Researcher: This site on an Actinomycetes DUF2249 domain-containing protein mixes greasy side chains with acidic ones, so an antibody must cover the former without leaving the latter short of polar partners.

The target is: MSEPVEILRSAPADAVGTAPSGGSCGCGEHADEIPVLDVRGIPHAVRHGAVFGAFDQVRPGASLVIIAPHAPMPLLAQLSKRAPIETEFLTEGPLEWRVLITRLAA

The starting Fv is: VH: EVQLVQSGAEVKKPGASVKVSCKASGYTSKHGNMHWVRQAPGQGLEWIGYIDLGTGEATYRRKFQGRVTMTADTSTSTVYMELSSLRSEDTAVYYCARLTPTPTMKLKSYWGQGTLVTVSS VL: DVQVTQSPSSLSASVGDRVTITCRSSQSLDDSDGVSYLSWYLHKPGKAPQLLIYEASSRASGVPDRFSGSGSGTDFTLTISSLQPEDFATYYCQQAYTEPRTFGQGTKVEIK

Structure prediction before any mutation:
């Protein structure tokens, strides 16, 4: 029985496109840290299951960053079947692909 | 839909510089890479380099190192490639390009229409 | 720099033909997970290039099923199962395993 891979790391606020609070008084709004799952150390055979487990913990309207060794297009397709998502490449390799995955509210 | 629109054709003399622009419209990201590729007459495609839109850092093919500069202006969604010390062999069509996931979670490439740069004495 | 070399440099074919183009790399394009960083592009005169295949075998969005890619390591193949009139173009492989990213010299597919 494999243990889950740790998925929580800090992501920079700018990596998630945190919008400046236009017209806000700066009244204590705090961006929550976006969980980061680095899957480059997870064997390919179990990588999708680990990502599904992490993704299932992401509430509608929240986001997850995946760090992968290549563009994880088949994985993203599978995630989109589990829930509505939007995706954005934050880093495009060659060795580090950072993908922002936002679970859409619905 | 994302579209990349490049500046118009340029005619330059050897030793001059050219600055080609590439403006994105539609959904645009402050992250990811914008690549530049050229094709000289009768030749294949040649990768020049890319700029990381998130960091502003660029990576260039060694043959262009010292002659090429890529910059981004996120306020106008425009990327620039400047090539200096032009030679006749720099005559080519220059393309900007990026890759992005689509709603079907497959990659798609987006390319500018190309900018012809002619270097003639 | 990693070199990629295509074969043949050109070919003539008729609509409906099966077309095969090969690409050979000077070094392996595989990462530790066995994913091959080899792409195929289509390019017609006067138009921008178009991504067909990425990661050796994955079709890009909107690319018809008649295009398929295969191979790993240093040897890769693009196959067009039944050539259509719109497929007469020049095809390029590109490695994206390491920088600089490099294109093959191209394969021109012409109408017979």
């Amino acid at each position: 029985m494999s243990e889950p891979v740790e998925i929580l790391r800090s992501a920079p606020a700018d990596a998630v496109g945190t919008a400046p609070s236009g017209g806000s008084c700066g009244c204590g709004e705090h961006a929550d840290e976006i969980p980061v799952l680095d899957v480059r150390g997870i064997p390919h055979a179990v990588r999708h299951g680990a990502v599904f487990g992490a993704f299932d913990q992401v509430r509608p309207g929240a986001s997850l960053v995946i760090i992968a060794p290549h563009a994880p297009m088949p994985l993203l397709a599978q995630l989109s079947k589990r829930a509505p998502i939007e995706t954005e490449f934050l880093t495009e390799g060659p060795l580090e692909w950072r993908v922002l995955i936002t679970r859409l509210a619905a | 839909e994302v579209q990349l629109v490049q500046s118009g054709a340029e005619v330059k003399k050897p030793g001059a510089s050219v600055k080609v622009s590439c403006k994105a419209s539609g959904y645009t990201s402050k992250h990811g890479n914008m690549h530049w590729v050229r094709q000289a007459p009768g030749q294949g495609l040649e990768w020049i380099g890319y700029i990381d839109l998130g960091t502003g850092e660029a990576t260039y093919r060694r043959k262009f190192q010292g002659r090429v500069t890529m910059t981004a202006d996120t306020s106008t969604s425009t990327v620039y490639m400047e090539l200096s010390s032009l030679r006749s062999e720099d005559t080519a069509v220059y393309y900007c390009a990026r890759l992005t996931p689509t709603p079907t979670m497959k990659l798609k490439s987006y390319w500018g229409q190309g900018t012809l740069v002619t270097v003639s004495s | 720099d990693v070199q990629v070399t295509q074969s043949p440099s050109s070919l003539s074919a008729s609509v409906g033909d099966r077309v095969t183009i090969t690409c050979r790399s000077s070094q392996s394009l595989d990462d530790s997970d066995g994913v091959s960083y080899l792409s195929w592009y289509l390019h017609k005169p006067g138009k921008a290039p178009q991504l067909l295949i990425y990661e050796a075998s994955s079709r890009a969005s909107g690319v018809p099923d008649r295009f398929s890619g295969s191979g790993s390591g240093t040897d890769f193949t693009l196959t067009i199962s039944s050539l259509q009139p719109e497929d007469f173009a020049t095809y390029y492989c590109q490695q994206a395993y390491t920088e600089p990213r490099t294109f093959g010299q191209g394969t021109k597919v012409e109408i017979k």

Modeller: All structures and binding effects here are computed, not measured. Numbering runs sequentially along each chain. Antibody residues are marked heavy or light; unmarked residues are the target's.

Researcher: How does a candidate with heavy G32I and L107M fare?

Modeller: It scores far below the start, our working design. Heavy G32 lies against F89, L90 and E92, and heavy L107 rests on M73 and F89. Isoleucine may crowd the strand, but the candidate cannot be placed reliably enough to tell.

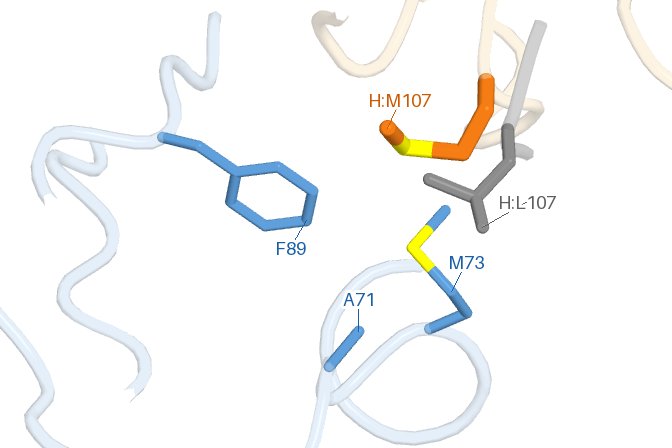
Heavy L107M near A71, M73 and F89, with the old side chain gray, the new orange and target residues blue. These views use one predicted model apiece and draw its polar contacts as dashes; the text goes by what most predictions agree on, which may be fewer bonds.

Researcher: What about heavy N33K with L107V?

Modeller: The pair is predicted to diminish binding sharply. Heavy N33 ordinarily nestles against E92 and hydrogen-bonds to it through its own backbone. Lysine might disturb that fit, and valine offers M73 and F89 less surface, but no dependable complex emerges.

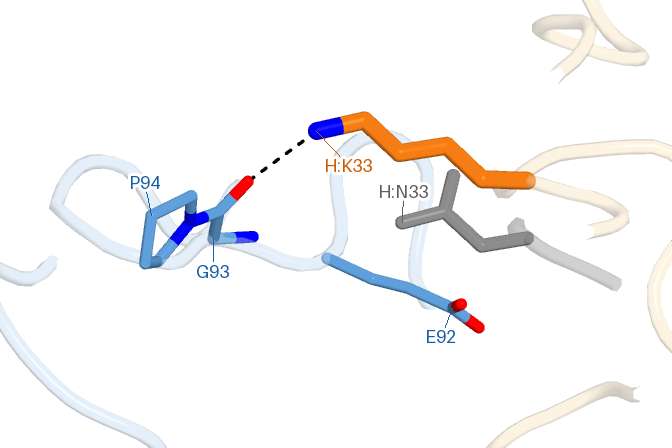
Heavy N33K beside E92, G93 and P94.

Researcher: And heavy N33S and T104D with light D31Y?

Modeller: Expected affinity is greatly reduced. Beforehand, heavy N33 holds E92, heavy T104 has no lasting contact, and light D31 grazes P69 and H70. The new arrangement is uncertain, leaving the cause open.

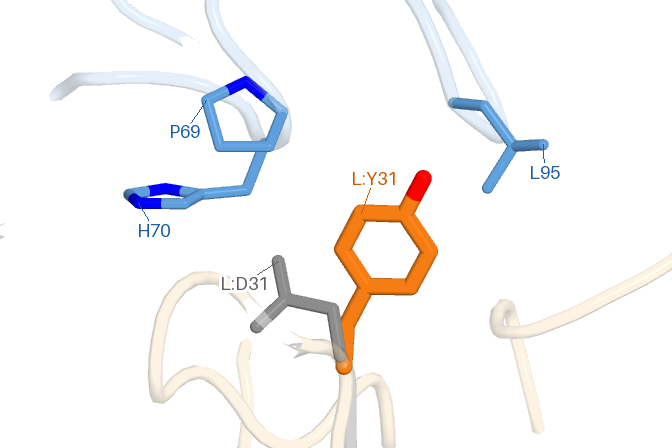
Light D31Y laid onto the earlier pose, with P69, H70 and L95.

Researcher: What does heavy D52N do alone?

Modeller: It is predicted to boost binding and joins the working design. The aspartate has no steady partner, whereas asparagine hydrogen-bonds to the L90 backbone. An amide can donate a hydrogen bond where a carboxylate cannot, and shedding negative charge probably suits this acidic strand. Heavy H31 also gains a bond to E88, heavy P101 reaches M73, and heavy M105 reaches S80.

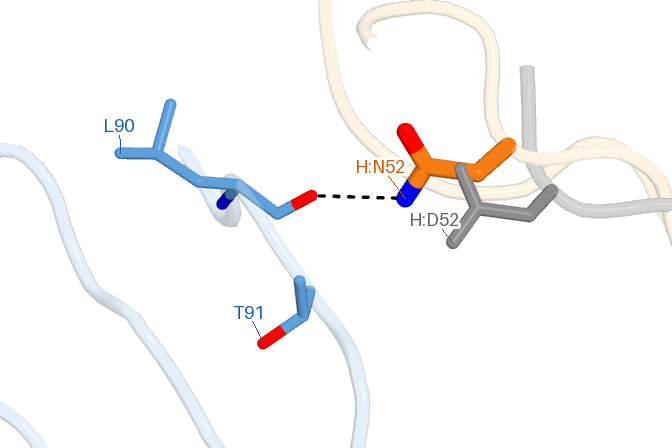
Heavy D52N beside L90 and T91.

Researcher: How about heavy M105V with light D33F?

Modeller: That candidate scores far below the working design. Heavy M105 spans L76, A77, S80, I85 and T87, while light D33 forms a salt bridge with R47. Shorter reach and lost charge are both plausible costs, though the new geometry is unresolved.

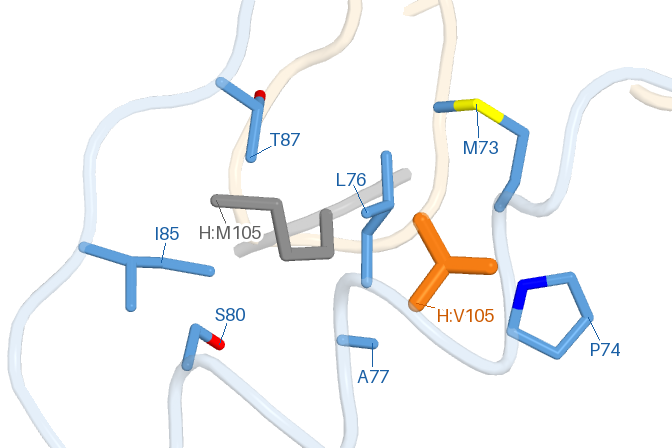
Heavy M105V among L76, A77, S80, I85 and T87.

Researcher: Take heavy H31M and H35K with light E55I.

Modeller: These substitutions are expected to reduce affinity greatly. Heavy K35 gains a salt bridge to E92, but the hydrogen bonds from heavy H31 to E88 and light E55 to the A71 backbone disappear. The antibody shifts, and heavy G32 and N33 lose their backbone bonds to the strand. New charge pairing apparently cannot compensate.

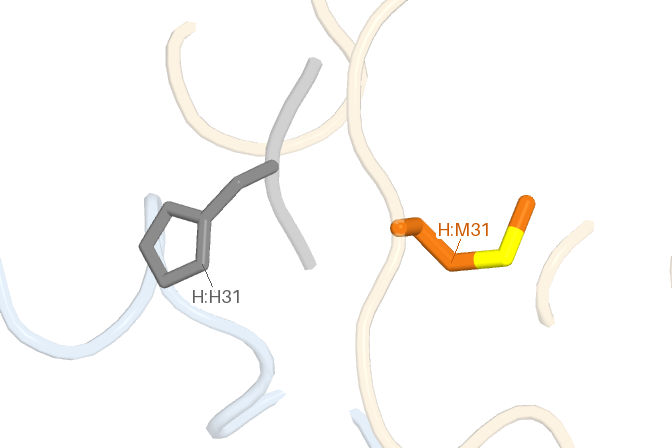
Heavy H31M, with the old binder laid onto the new pose and no target residue close enough to draw.

Researcher: And heavy H31Y by itself?

Modeller: It scores about level, so histidine stays. Tyrosine gives up the E88 hydrogen bond but lies against E88, L90 and L100, while heavy P101 loses M73. Broader packing may offset those losses.

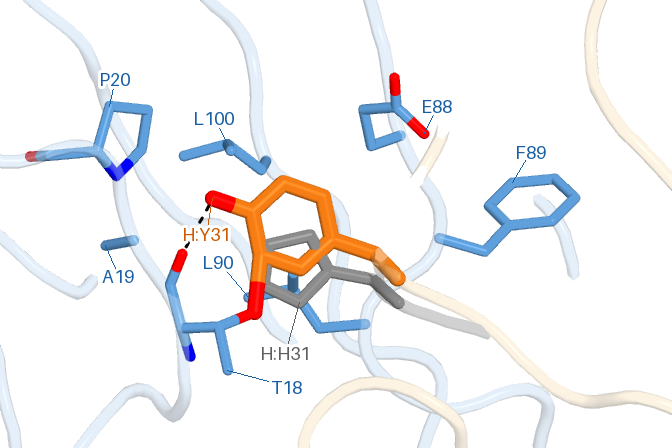
Heavy H31Y near E88, F89, L90 and L100.

Researcher: What happens with heavy P101A?

Modeller: Predicted binding is sharply diminished. The proline ring presses against M73, T87 and F89, which alanine only brushes, and heavy N33 loses its backbone bond to E92. Proline probably supplies both nonpolar surface and a constraint on the shape of CDR-H3.

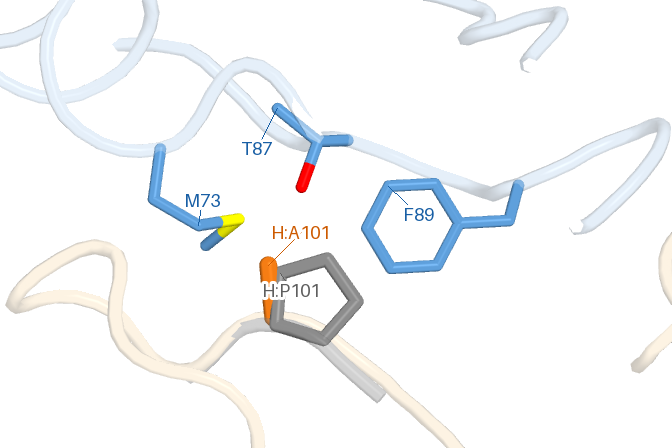
Heavy P101A facing M73, T87 and F89.

Researcher: Consider heavy N33H with light D31F and E55Q.

Modeller: The candidate scores far below the working design. All three original residues make hydrogen bonds: heavy N33 to E92, light D31 to H70, and light E55 to the A71 backbone. Phenylalanine cannot replace such a side-chain bond, but without a credible pose the effects remain unclear.

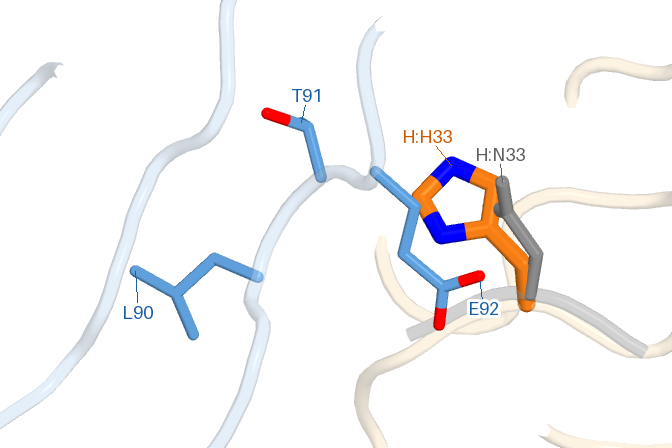
Heavy N33H laid onto the earlier pose, with L90, T91 and E92.

Researcher: What about light A96L and E99D?

Modeller: Together they are expected to enhance affinity, and both are carried forward. Light L96 still only grazes P94, and light D99 rests on it as glutamate does. The gains are next door: light Y97 meets L95, and light R101 hydrogen-bonds to the G93 backbone. The pair may seat CDR-L3 better, though neither substitution can be credited alone.

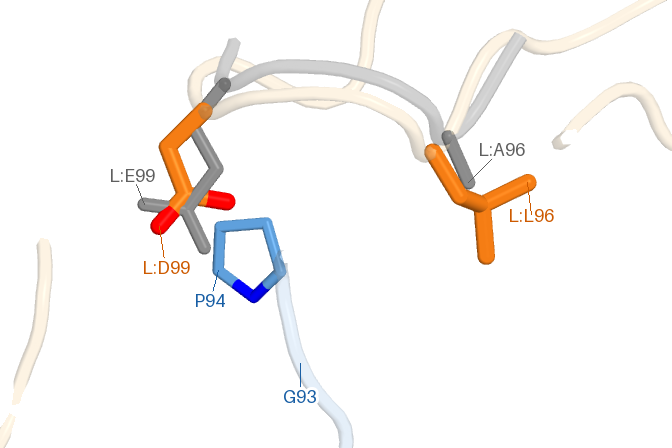
Light E99D and A96L near G93 and P94.

Researcher: And light T98S, in the same loop?

Modeller: Predicted binding is essentially unchanged, and threonine stays. Either residue merely skims P94, so the methyl group seems to matter little.

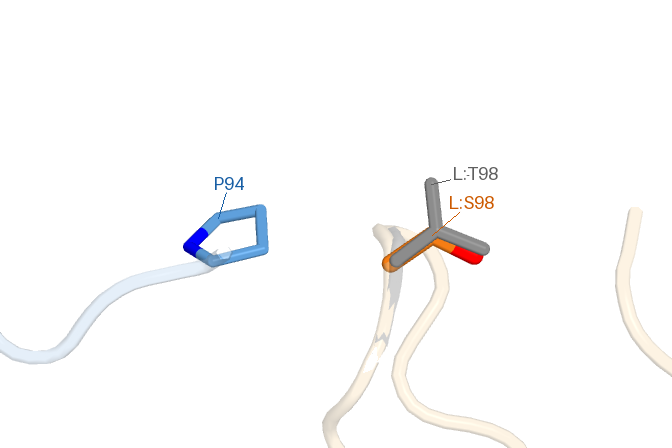
Light T98S beside P94.

Researcher: How does heavy Y27K compare?

Modeller: It scores on a par with the working design and is not kept. A hydrogen bond to E88 gives way to a salt bridge with E86, apparently an even exchange.

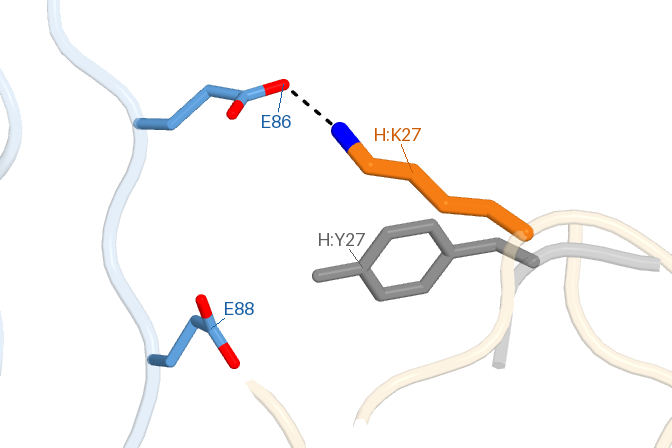
Heavy Y27K with E86 and E88.

Researcher: What of heavy T100S, M105F and L107I?

Modeller: This combination is predicted to diminish binding. Heavy S100 still brushes F89, and heavy I107 keeps M73 and F89. Heavy F105 retains L76, A77, S80 and I85 but loses T87. A rigid ring may follow this surface less well than flexible methionine, although that substitution is not isolated.

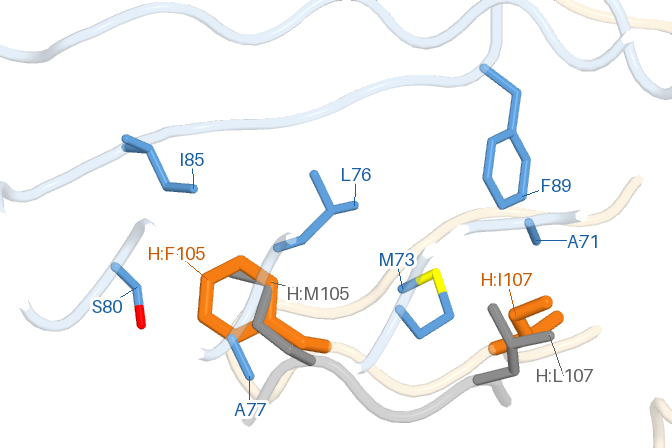
Heavy M105F and L107I near M73, L76, A77, S80, I85 and F89.

Researcher: Suppose heavy M105F comes with N33I instead.

Modeller: That scores far below the working design. Phenylalanine again misses T87, and heavy I33 touches T91 and E92 without asparagine's backbone bond. Heavy P101 also loses T87, and light Y97 loses L95, suggesting a disturbance across both chains.

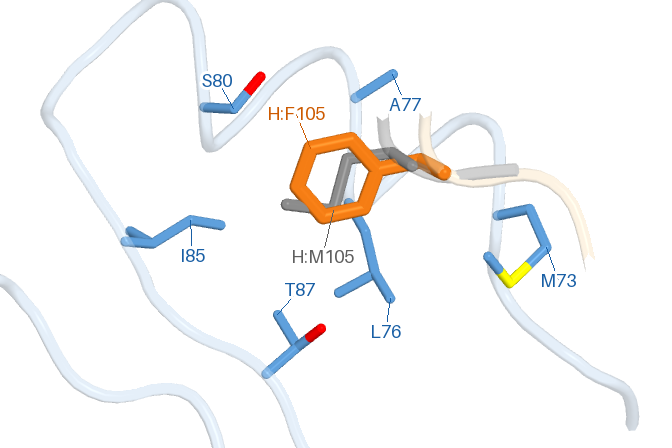
Heavy M105F among M73, L76, A77, S80, I85 and T87.

Researcher: And heavy Y27K, S29Y and N33K?

Modeller: They are expected to reduce affinity severely. Heavy Y27 and S29 normally hydrogen-bond to E88, and heavy N33 to E92; the replacements yield no trustworthy structure. Since heavy Y27K is neutral alone, suspicion falls on the other two.

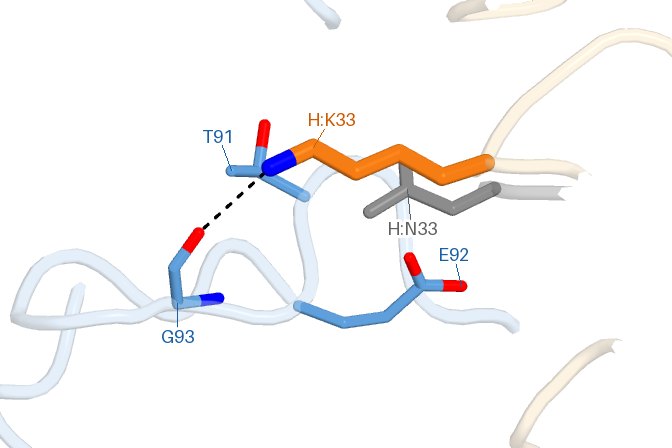
Heavy N33K near T91, E92 and G93.

Researcher: How about heavy S29K with light E55A?

Modeller: The pair scores below the working design. Both positions disengage, giving up hydrogen bonds to E88 and the A71 backbone respectively. The antibody shifts, and despite some new contacts, heavy P101 leaves T87 and F89 while heavy M105 leaves L76. Those polar bonds may help align the hydrophobic contacts.

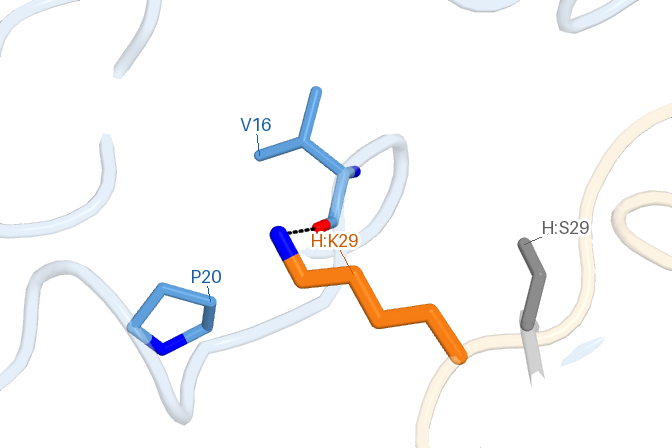
Heavy S29K near V16 and P20, with the old binder laid onto the new pose.

Researcher: What do heavy Y27N and L107I do with light Y37Q?

Modeller: They are predicted to boost binding, and all three enter the working design. Heavy N27 drops the E88 bond, heavy I107 keeps M73 and F89, and light Q37 loses tyrosine's bond to the P69 backbone and its close fit against H70 and L95. Light D31 gains packing against P69, but the contacts do not really explain the improvement.

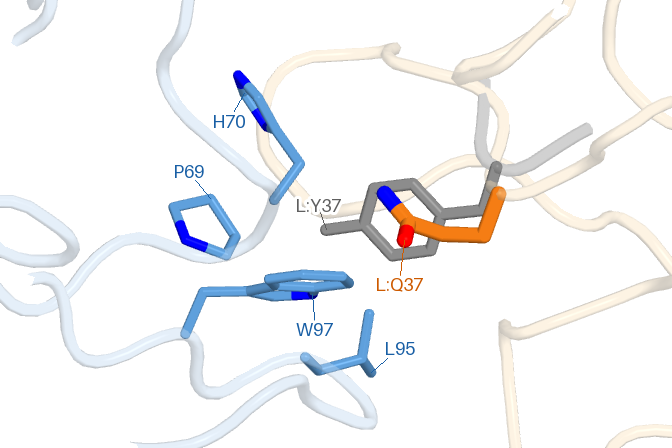
Light Y37Q near P69, H70, L95 and W97.

Researcher: And heavy S29Y, N52L and M105L?

Modeller: Expected affinity is greatly reduced. Heavy Y29 loses E88, heavy L52 trades the L90 backbone bond for contact with T91, and heavy L105 misses S80 and I85. Hydrogen bonds along the strand rearrange, and light Y54 leaves M73. Lost polar bonds and shorter reach could both contribute.

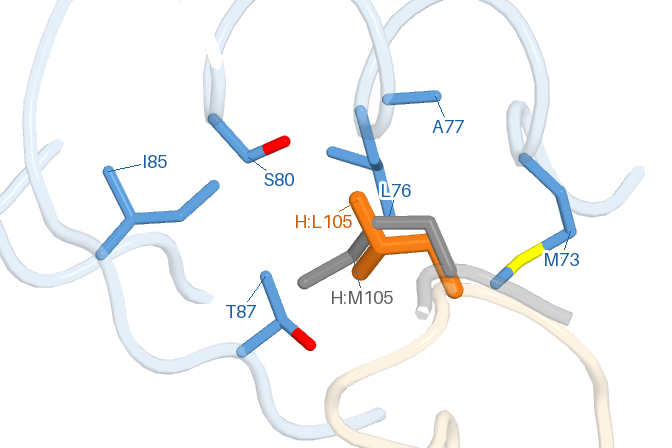
Heavy M105L among M73, L76, A77, S80, I85 and T87.

Researcher: Which candidate ranks highest overall?

Modeller: The one carrying heavy Y27N, D52N and L107I with light Y37Q, A96L and E99D. It scores far above the start, with a confidently predicted interface.

Its sequence is: VH: EVQLVQSGAEVKKPGASVKVSCKASGNTSKHGNMHWVRQAPGQGLEWIGYINLGTGEATYRRKFQGRVTMTADTSTSTVYMELSSLRSEDTAVYYCARLTPTPTMKIKSYWGQGTLVTVSS VL: DVQVTQSPSSLSASVGDRVTITCRSSQSLDDSDGVSQLSWYLHKPGKAPQLLIYEASSRASGVPDRFSGSGSGTDFTLTISSLQPEDFATYYCQQLYTDPRTFGQGTKVEIK

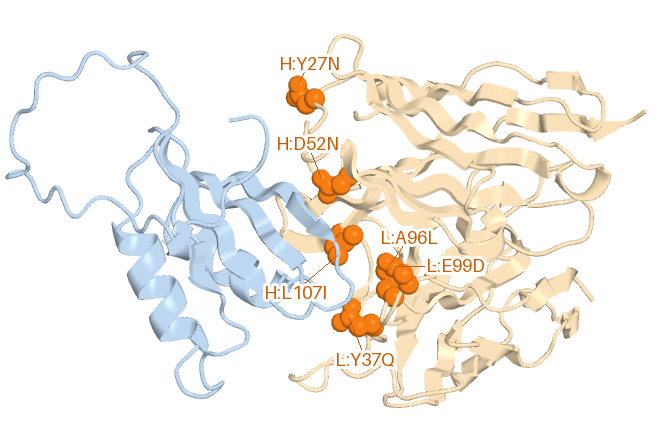
The final complex, with the target pale blue, the binder pale orange and side chains differing from the start as orange spheres.

Researcher: What does this target want from a binder?

Modeller: The predictions favor hydrogen bonding along the acidic strand: heavy S29 and H31 to E88, the heavy G32 backbone to F89, heavy N33 and H35 to E92, and a neutral amide at heavy 52 for the L90 backbone. For the nonpolar patch, they favor proline at heavy 101, long, flexible methionine at heavy 105, and leucine or isoleucine at heavy 107, with light Y54 against M73.

Around that core, acidic light D31, D33 and E55 engage H70, R47 and the A71 backbone, while light Y97, D99 and R101 hold the stretch from E92 to L95. Heavy 27 and light 98 tolerate some change, and heavy 31 accepts tyrosine.

The clearest thing to avoid is trimming heavy P101 to alanine. Every candidate replacing heavy S29, N33 or M105, or light E55, also scores lower, though always with other substitutions present, so the predictions favor keeping them without showing each one's individual worth.